Engineer: The target is large ribosomal subunit protein eL33 from Ignisphaera: MIMQSKSNIVIGRILGYKRGGGRQYNNKVLIKVFIDSKNIHKLIGSKVIAKDSKDNTYNGKIVKIHSTKNTVAIAHFKPNIPGQLIGSTVSIFLLK

The starting nanobody is: EVQLVESGGGLVQAGGSLRLSCVASGITVEDYILAWYRQPPGNERDWVATIVDDDEMYADSVKGRFTVSRDNAKNTLYLQMNSLEPEDTATYYCWDFNNDIWGQGTLVTVSS

Backbone model:
């Protein structure tokens, strides 16, 4: 993990998602974020980038902190994260 | 040292049930993020289920048939698999997202 060359960028891993009834609106995507727990609140509003093996880009935004203890955040993505990306790393661009 | 040991795999007929266990050491299942993955023969590992606190998440292919749970006193993660189908045949792995540690896996074979 190369954190020093990209200040304000942290790494996360996609843990899973929950879909809304019948449609994918307001899907919760849970992300484990590799950040010091004292800084977890800096994540709200941060941009998240995921890429698949076909070089498709999935743009997300952190909307809520799920667990400060486990450093888990909730993001909304467009387009929605496919199941093949669960467990993949993501880049999180901190606002502060 | 973190270790995850899966067990409970075996041969079962379609429509049957199995319960997998993942016993953890070096971490607590209560405080860590754990997941189940599976690797069908000749294929990549696929996500199955994740538990974070009491929030359970499932792949679409297993939702309604599989249940992830944990027993904090036994430091064990479980996967209850019901209504098994031949497509569920795979080696099942427990994964610790926090430490990026995998177990050695337990083989589940579902025959028709």
């Amino acid at each position: 993990m190369i954190m020093q060359s990209k200040s304000n960028i942290v790494i996360g891993r996609i843990l899973g998602y929950k879909r809304g009834g019948g449609r994918q609106y307001n899907n919760k995507v849970l992300i484990k974020v590799f950040i010091d727990s004292k800084n977890i609140h800096k994540l709200i509003g941060s941009k998240v980038i995921a890429k698949d093996s076909k070089d498709n880009t999935y743009n997300g935004k952190i909307v809520k902190i799920h667990s400060t203890k486990n450093t888990v955040a909730i993001a909304h993505f467009k387009p929605n994260i496919p199941g093949q990306l669960i467990g993949s790393t993501v880049s999180i661009f901190l606002l502060k | 040292e973190v270790q995850l040991v899966e067990s409970g795999g075996g041969l079962v007929q379609a429509g049957g049930s199995l319960r997998l266990s993942c016993v953890a050491s070096g971490i607590t299942v209560e405080d860590y993020i754990l997941a189940w993955y599976r690797q069908p023969p000749g294929n990549e590992r696929d996500w199955v289920a994740t538990i974070v606190d009491d929030d359970e998440m499932y792949a679409d292919s297993v939702k309604g048939r599989f249940t992830v749970s944990r027993d904090n006193a036994k430091n064990t993660l479980y996967l209850q698999m019901n209504s098994l189908e031949p497509e569920d045949t795979a080696t099942y792995y427990c994964w610790d997202f926090n430490n990026d540690i995998w177990g050695q896996g337990t083989l589940v074979t579902v025959s028709s």

Analyst: Every structure and outcome here is computed, and none is measured.

Engineer: Numbering sequentially along each chain, binder Met57 in CDR2 rests against target Gly16, Tyr17, Lys18 and Leu30. Is binding lost with valine in place of Met57?

Analyst: Yes, predicted binding declines sharply, and no reliable bound arrangement emerges. Valine is probably too short to lie across these target strands as methionine does.

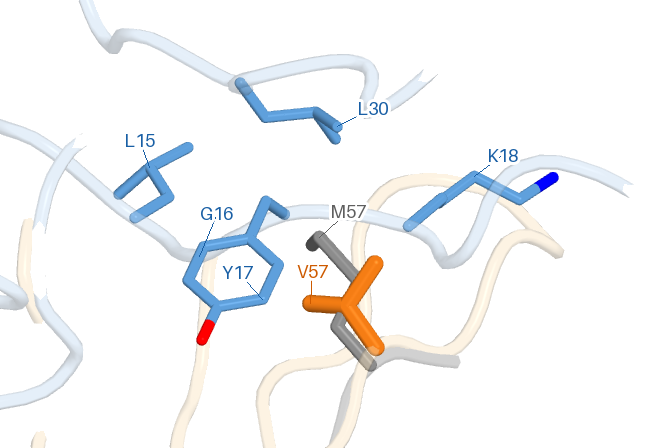
Valine (orange) in place of binder Met57 (gray), with target Leu15, Gly16, Tyr17, Lys18 and Leu30 (blue). In every panel, a dashed line is a polar contact in that particular model; the description keeps to bonds found in a majority of the models.

Engineer: Binder Thr50 in CDR2 touches target Leu15 and hydrogen-bonds to its backbone. How does arginine in place of Thr50 affect the bound state?

Analyst: The modelled bound state is strongly destabilised, and the binder's placement becomes uncertain. A long, charged side chain likely fits poorly beside that leucine.

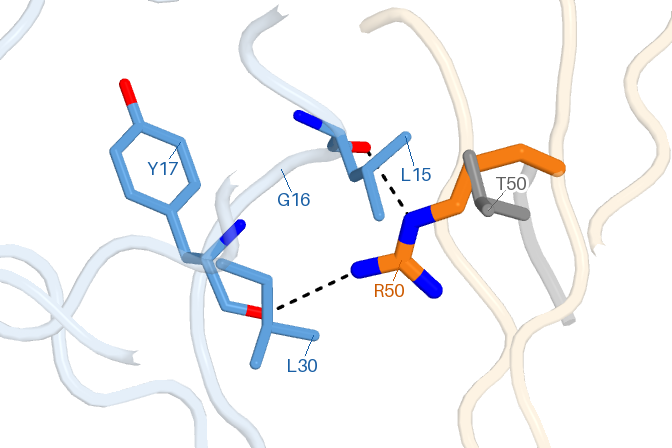
Arginine in place of binder Thr50, with target Leu15, Gly16, Tyr17 and Leu30.

Engineer: Binder Ile33 in CDR1 lies against target Leu15 and Lys32. Does a variant with glutamate in place of Ile33 bind worse than the best design so far?

Analyst: Yes, it is predicted to be worse, with no dependable geometry. Glutamate could in principle pair with the lysine, but losing hydrophobic cover for the leucine probably costs more.

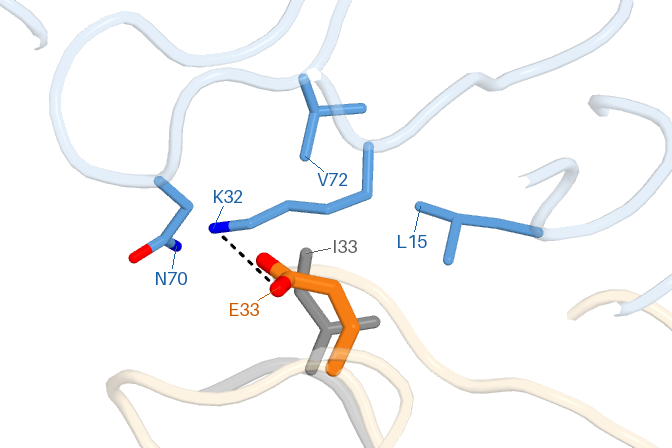
Glutamate in place of binder Ile33, with target Leu15, Lys32, Asn70 and Val72.

Engineer: Can I order valine in place of Thr50, the binder residue that touches and hydrogen-bonds to target Leu15, without losing binding?

Analyst: No, binding is expected to drop, and the complex is poorly defined. Valine has nearly threonine's shape but no hydroxyl, which suggests that the hydrogen bond to the target backbone matters.

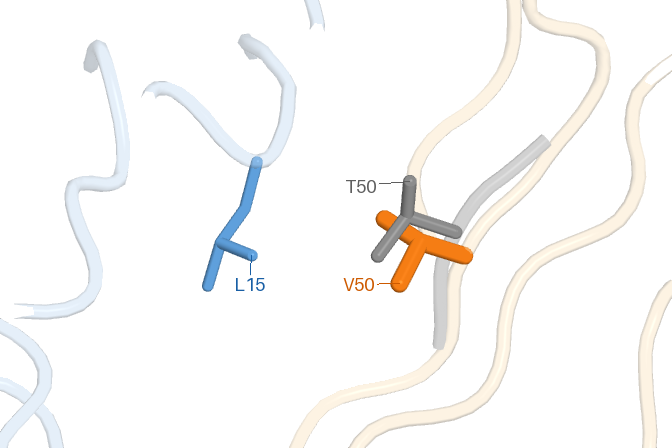
Valine in place of binder Thr50, with target Leu15.

Engineer: Binder Asp55 in CDR2 forms a salt bridge with target Lys18 and leans on target His66. Does threonine in place of Asp55 leave binding intact?

Analyst: Yes, and predicted binding improves greatly, so this mutation is carried forward. Threonine gives up the salt bridge but both touches and hydrogen-bonds to target His66, while binder Val52 gains contact with target Asn70. A hydroxyl and a methyl group may suit the histidine better than a carboxylate does.

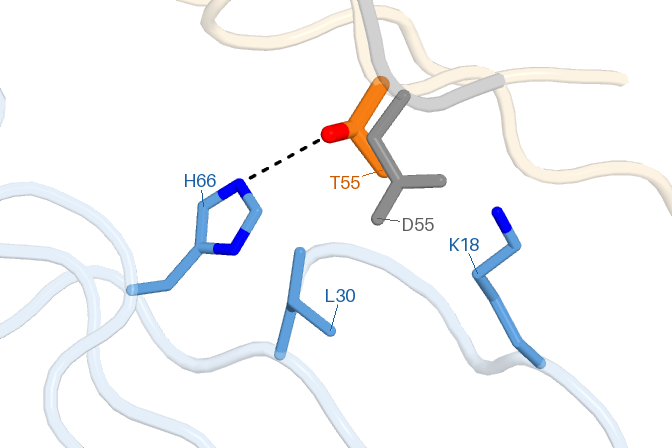
Threonine in place of binder Asp55, with target Lys18, Leu30 and His66.

Engineer: Binder Thr50 still sits against target Leu15, bonded to its backbone. True or false: with tryptophan in place of Thr50, the variant binds less tightly than the best design so far.

Analyst: True, it is predicted to bind far less tightly, with no clear placement. The ring is probably too bulky. Taken with arginine and valine, this points to a need for both small size and a hydroxyl.

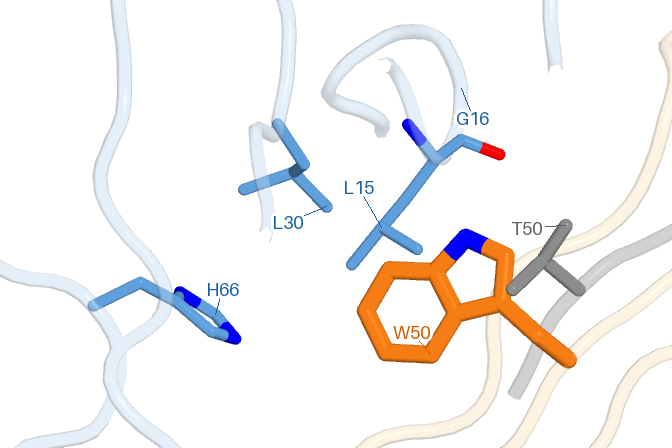
Tryptophan in place of binder Thr50, with target Leu15, Gly16, Leu30 and His66.

Engineer: Binder Phe97 in CDR3 contacts target Arg13, Leu15 and Gly87, and makes a backbone hydrogen bond to that arginine. Is binding lost with serine in place of Phe97?

Analyst: No, predicted binding improves, and the serine is kept. Of those contacts only the backbone bond remains. Elsewhere, binder Asp60 gains a hydrogen bond to target Tyr17, and binder Val52 leaves target Asn70. Removing the ring may let the binder settle differently, though the contacts don't clearly explain the gain.

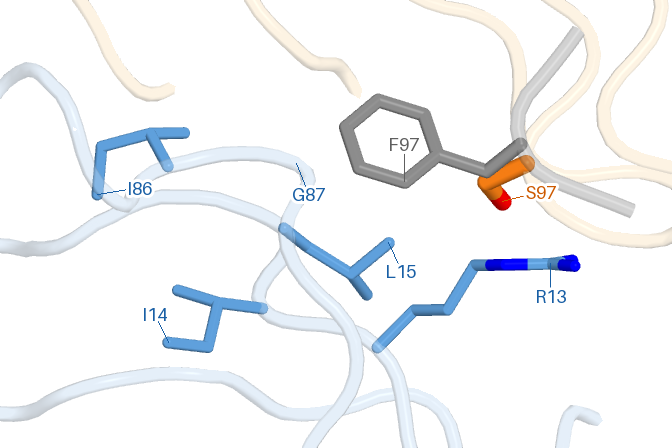
Serine in place of binder Phe97, with target Arg13, Ile14, Leu15, Ile86 and Gly87.

Engineer: Binder Asp53 in CDR2 hydrogen-bonds to target Asn70. What does serine in place of Asp53 do to the bound state?

Analyst: The computed bound state is destabilised. Serine only grazes the asparagine, and binder Trp95 loses contact with target Gly87. The shorter side chain probably cannot reach far enough to keep the bond.

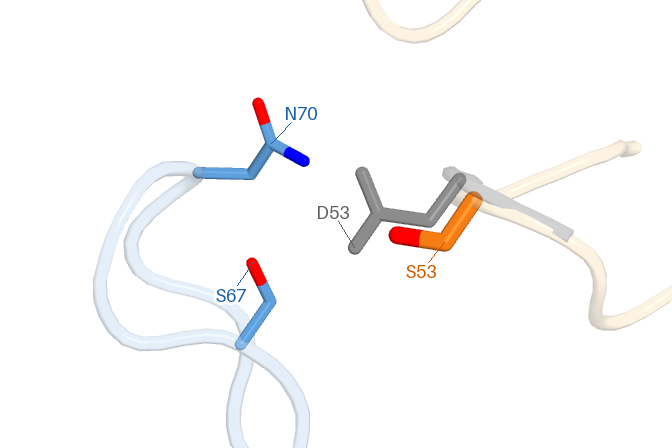
Serine in place of binder Asp53, with target Ser67 and Asn70.

Engineer: Binder Thr55 rests on target His66. Is a variant with glycine in place of Thr55 worse at binding than the best design so far?

Analyst: Yes, it is predicted to be much worse. Glycine holds no lasting contact with the target. It offers the histidine no side chain and may also loosen CDR2.

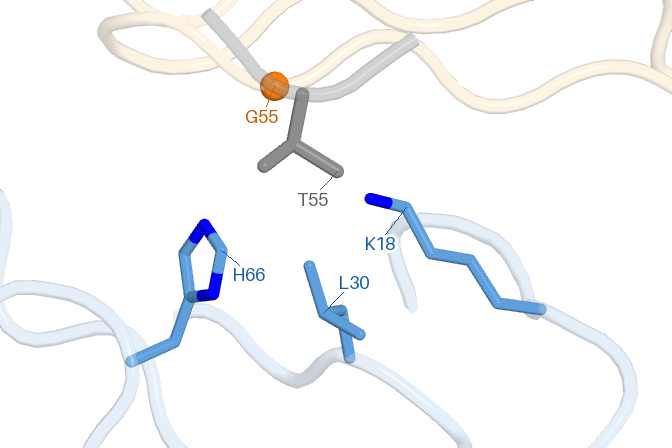
Glycine in place of binder Thr55, with target Lys18, Leu30 and His66.

Engineer: Binder Asp100 in CDR3 lies against target Arg13. Can I order tyrosine in place of Asp100 without worrying about binding?

Analyst: No, expect binding to drop steeply. Tyrosine still touches the arginine, but binder Ile33 loses contact with target Lys32. The negative charge probably matters, since this aspartate forms a salt bridge with that arginine in the starting design.

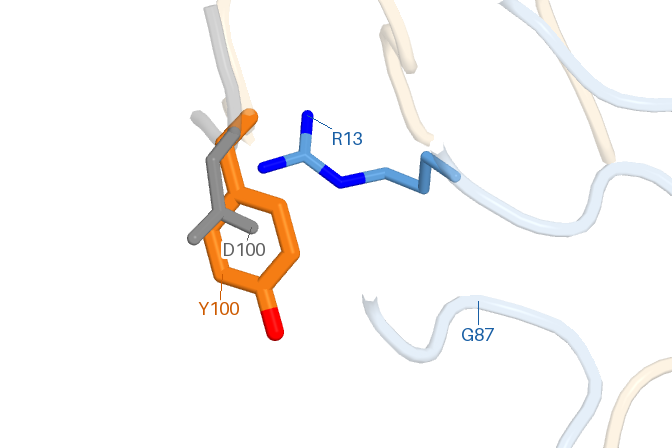
Tyrosine in place of binder Asp100, with target Arg13 and Gly87.

Engineer: Does aspartate in place of Thr55, the binder residue touching target His66, leave binding intact?

Analyst: No, this reversal impairs predicted binding. Aspartate touches target Lys18 and His66 and restores the salt bridge with the lysine, while binder Met57 loses contact with target Leu15. The charge pair may not repay the cost of stripping water from a carboxylate.

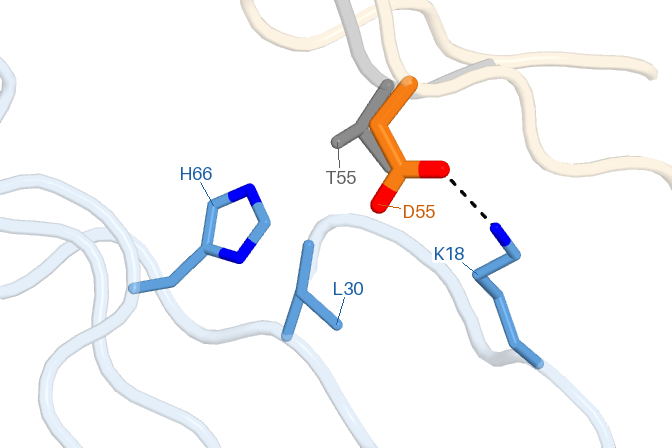
Aspartate in place of binder Thr55, with target Lys18, Leu30 and His66.

Engineer: Binder Asn98 in CDR3 only brushes target Arg13, Lys32 and Phe34. True or false: glutamate in place of Asn98 gives looser binding than the best design so far.

Analyst: True, modelled binding is looser. Yet glutamate lies against target Lys32 and forms a salt bridge with it, so the contacts don't account for the decline.

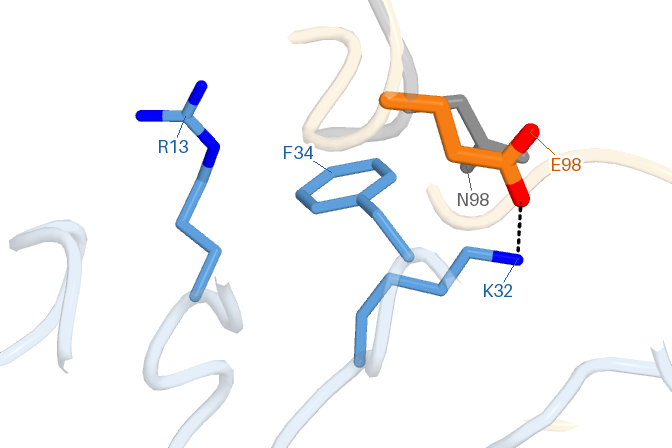
Glutamate in place of binder Asn98, with target Arg13, Lys32 and Phe34.

Engineer: Is binding lost with tyrosine in place of Asn98, the same binder residue skimming target Arg13, Lys32 and Phe34?

Analyst: Yes, predicted binding declines heavily. Tyrosine settles against target Lys32, but binder Ile33 loses that lysine and binder Trp95 loses target Gly87. The ring may win its contact by displacing more useful ones.

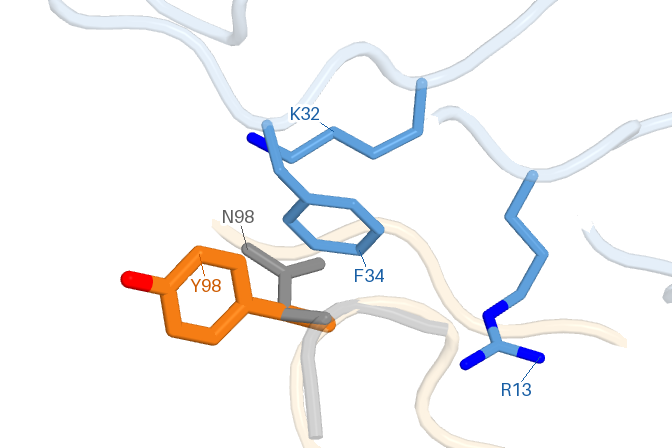
Tyrosine in place of binder Asn98, with target Arg13, Lys32 and Phe34.

Engineer: Binder Asn99 in CDR3 has no consistent contact with the target. How would you characterise the bound state with tryptophan in place of Asn99?

Analyst: It is predicted to be destabilised. Tryptophan finds no stable partner either, so contacts offer no explanation. An effect on the loop's shape is possible.

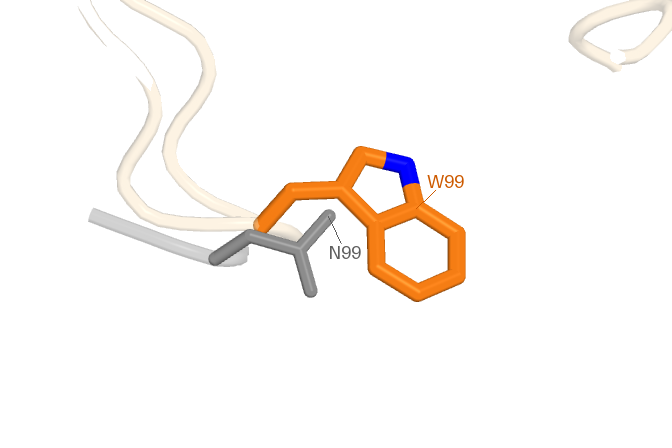
Tryptophan in place of binder Asn99, with no target residue close enough to draw.

Engineer: Binder Tyr58 in CDR2 makes only glancing contact with target Tyr17. Is proline in place of Tyr58 worse for binding than the best design so far?

Analyst: Yes, far worse by prediction, and the binder has no trustworthy placement. Proline restricts the backbone and lacks an amide hydrogen, so it may distort the segment carrying binder Met57.

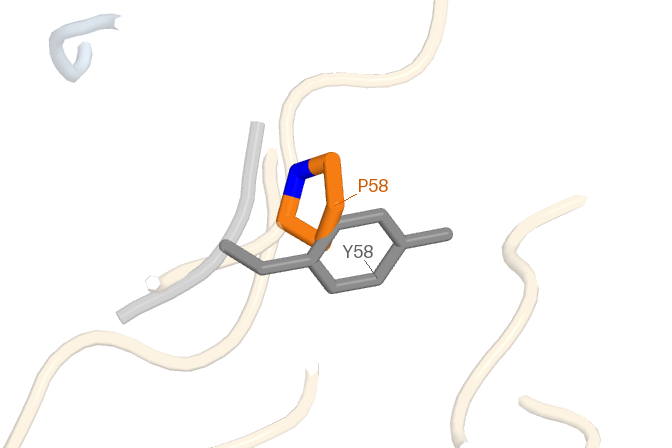
Proline in place of binder Tyr58, with no target residue near enough to show.

Engineer: Binder Trp95 in CDR3 presses against target Arg13 and Gly87. Can I order arginine in place of Trp95 without sacrificing binding?

Analyst: Yes, binding is predicted to improve, and the mutation is kept. Arginine touches target Gly87 and hydrogen-bonds to its backbone. However, it brings a like charge close to target Arg13, and binder Tyr37 in the framework loses its hydrogen bonds to the backbone of target Ile86 and Gly87. The new bond may outweigh these costs, but the contacts leave that uncertain.

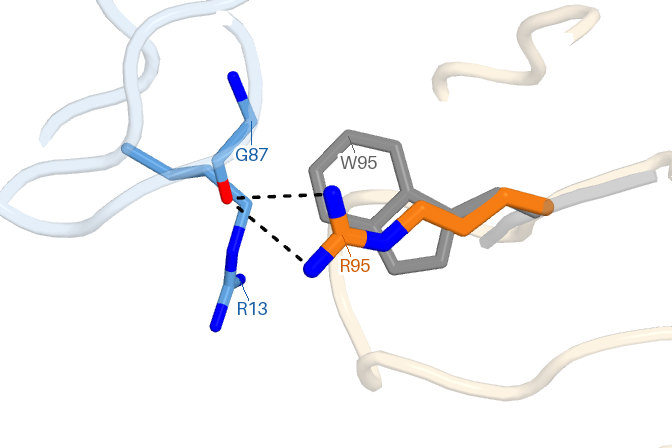
Arginine in place of binder Trp95, with target Arg13 and Gly87.

Engineer: Binder Asp31 in CDR1 forms a salt bridge with target Lys69. Does threonine in place of Asp31 leave binding intact?

Analyst: Yes, predicted binding is essentially untouched, and the mutation is not adopted. Threonine scarcely reaches target Lys69 and Asn70, and binder Asp53 loses a hydrogen bond to target Ser67. The salt bridge probably adds little, perhaps because water competes for a lysine on a loop.

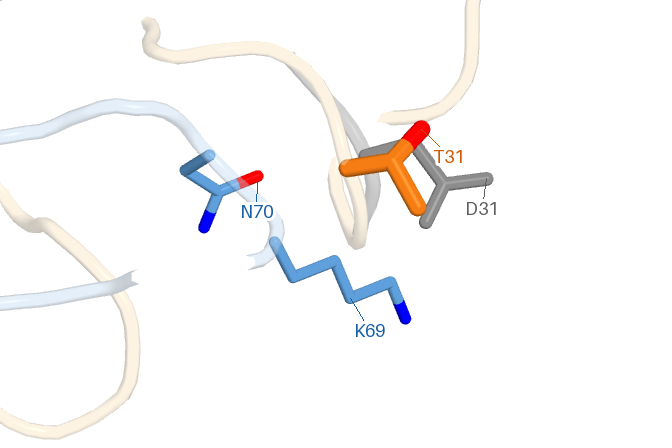
Threonine in place of binder Asp31, with target Lys69 and Asn70.

Engineer: Which design is best overall?

Analyst: The binder with threonine in place of Asp55, serine in place of Phe97 and arginine in place of Trp95. It is predicted to bind far better than the starting design, with a confidently modelled interface.

Its sequence is: EVQLVESGGGLVQAGGSLRLSCVASGITVEDYILAWYRQPPGNERDWVATIVDDTEMYADSVKGRFTVSRDNAKNTLYLQMNSLEPEDTATYYCRDSNNDIWGQGTLVTVSS

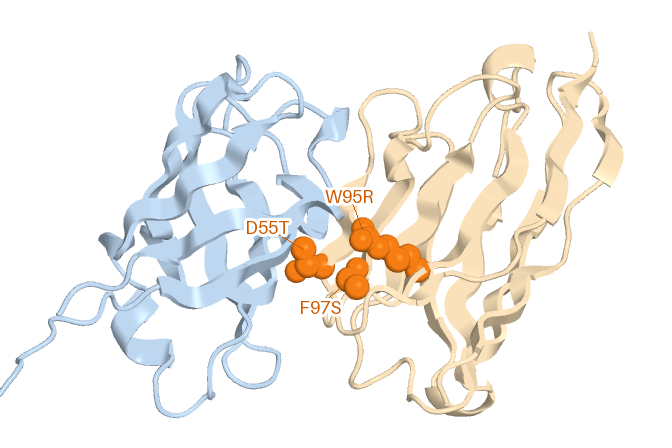
The final complex, with the target pale blue, the binder pale orange and side chains that differ from the start as orange spheres.

Engineer: What does this target want from a binder?

Analyst: The predictions favour hydrophobic cover for the target strand from Leu15 to Lys18. Binder Met57 supplies a long, flexible side chain, Ile33 a nonpolar one, and Thr50 a small one whose hydroxyl can reach the target backbone. Binder Trp47 also covers this strand, and binder Asp60 pairs with target Arg19, though no variant tests either.

Around that patch they favour polar binder residues: Thr55 against target His66, Asp53 reaching target Ser67 and Asn70, and Asp100 offering a negative charge to target Arg13. In CDR3 they also prefer a small serine to phenylalanine at position 97, and an arginine at 95 that bonds to the backbone of target Gly87.

On the binder, they argue against bulk or loss of the hydroxyl at 50, a negative charge at 33, shorter side chains at 53 and 57, glycine at 55, proline at 58, and aromatic rings at 98 to 100. A salt bridge alone is a poor guide here: aspartate at 55 and glutamate at 98 each form one, yet predicted binding is better with neutral threonine and asparagine.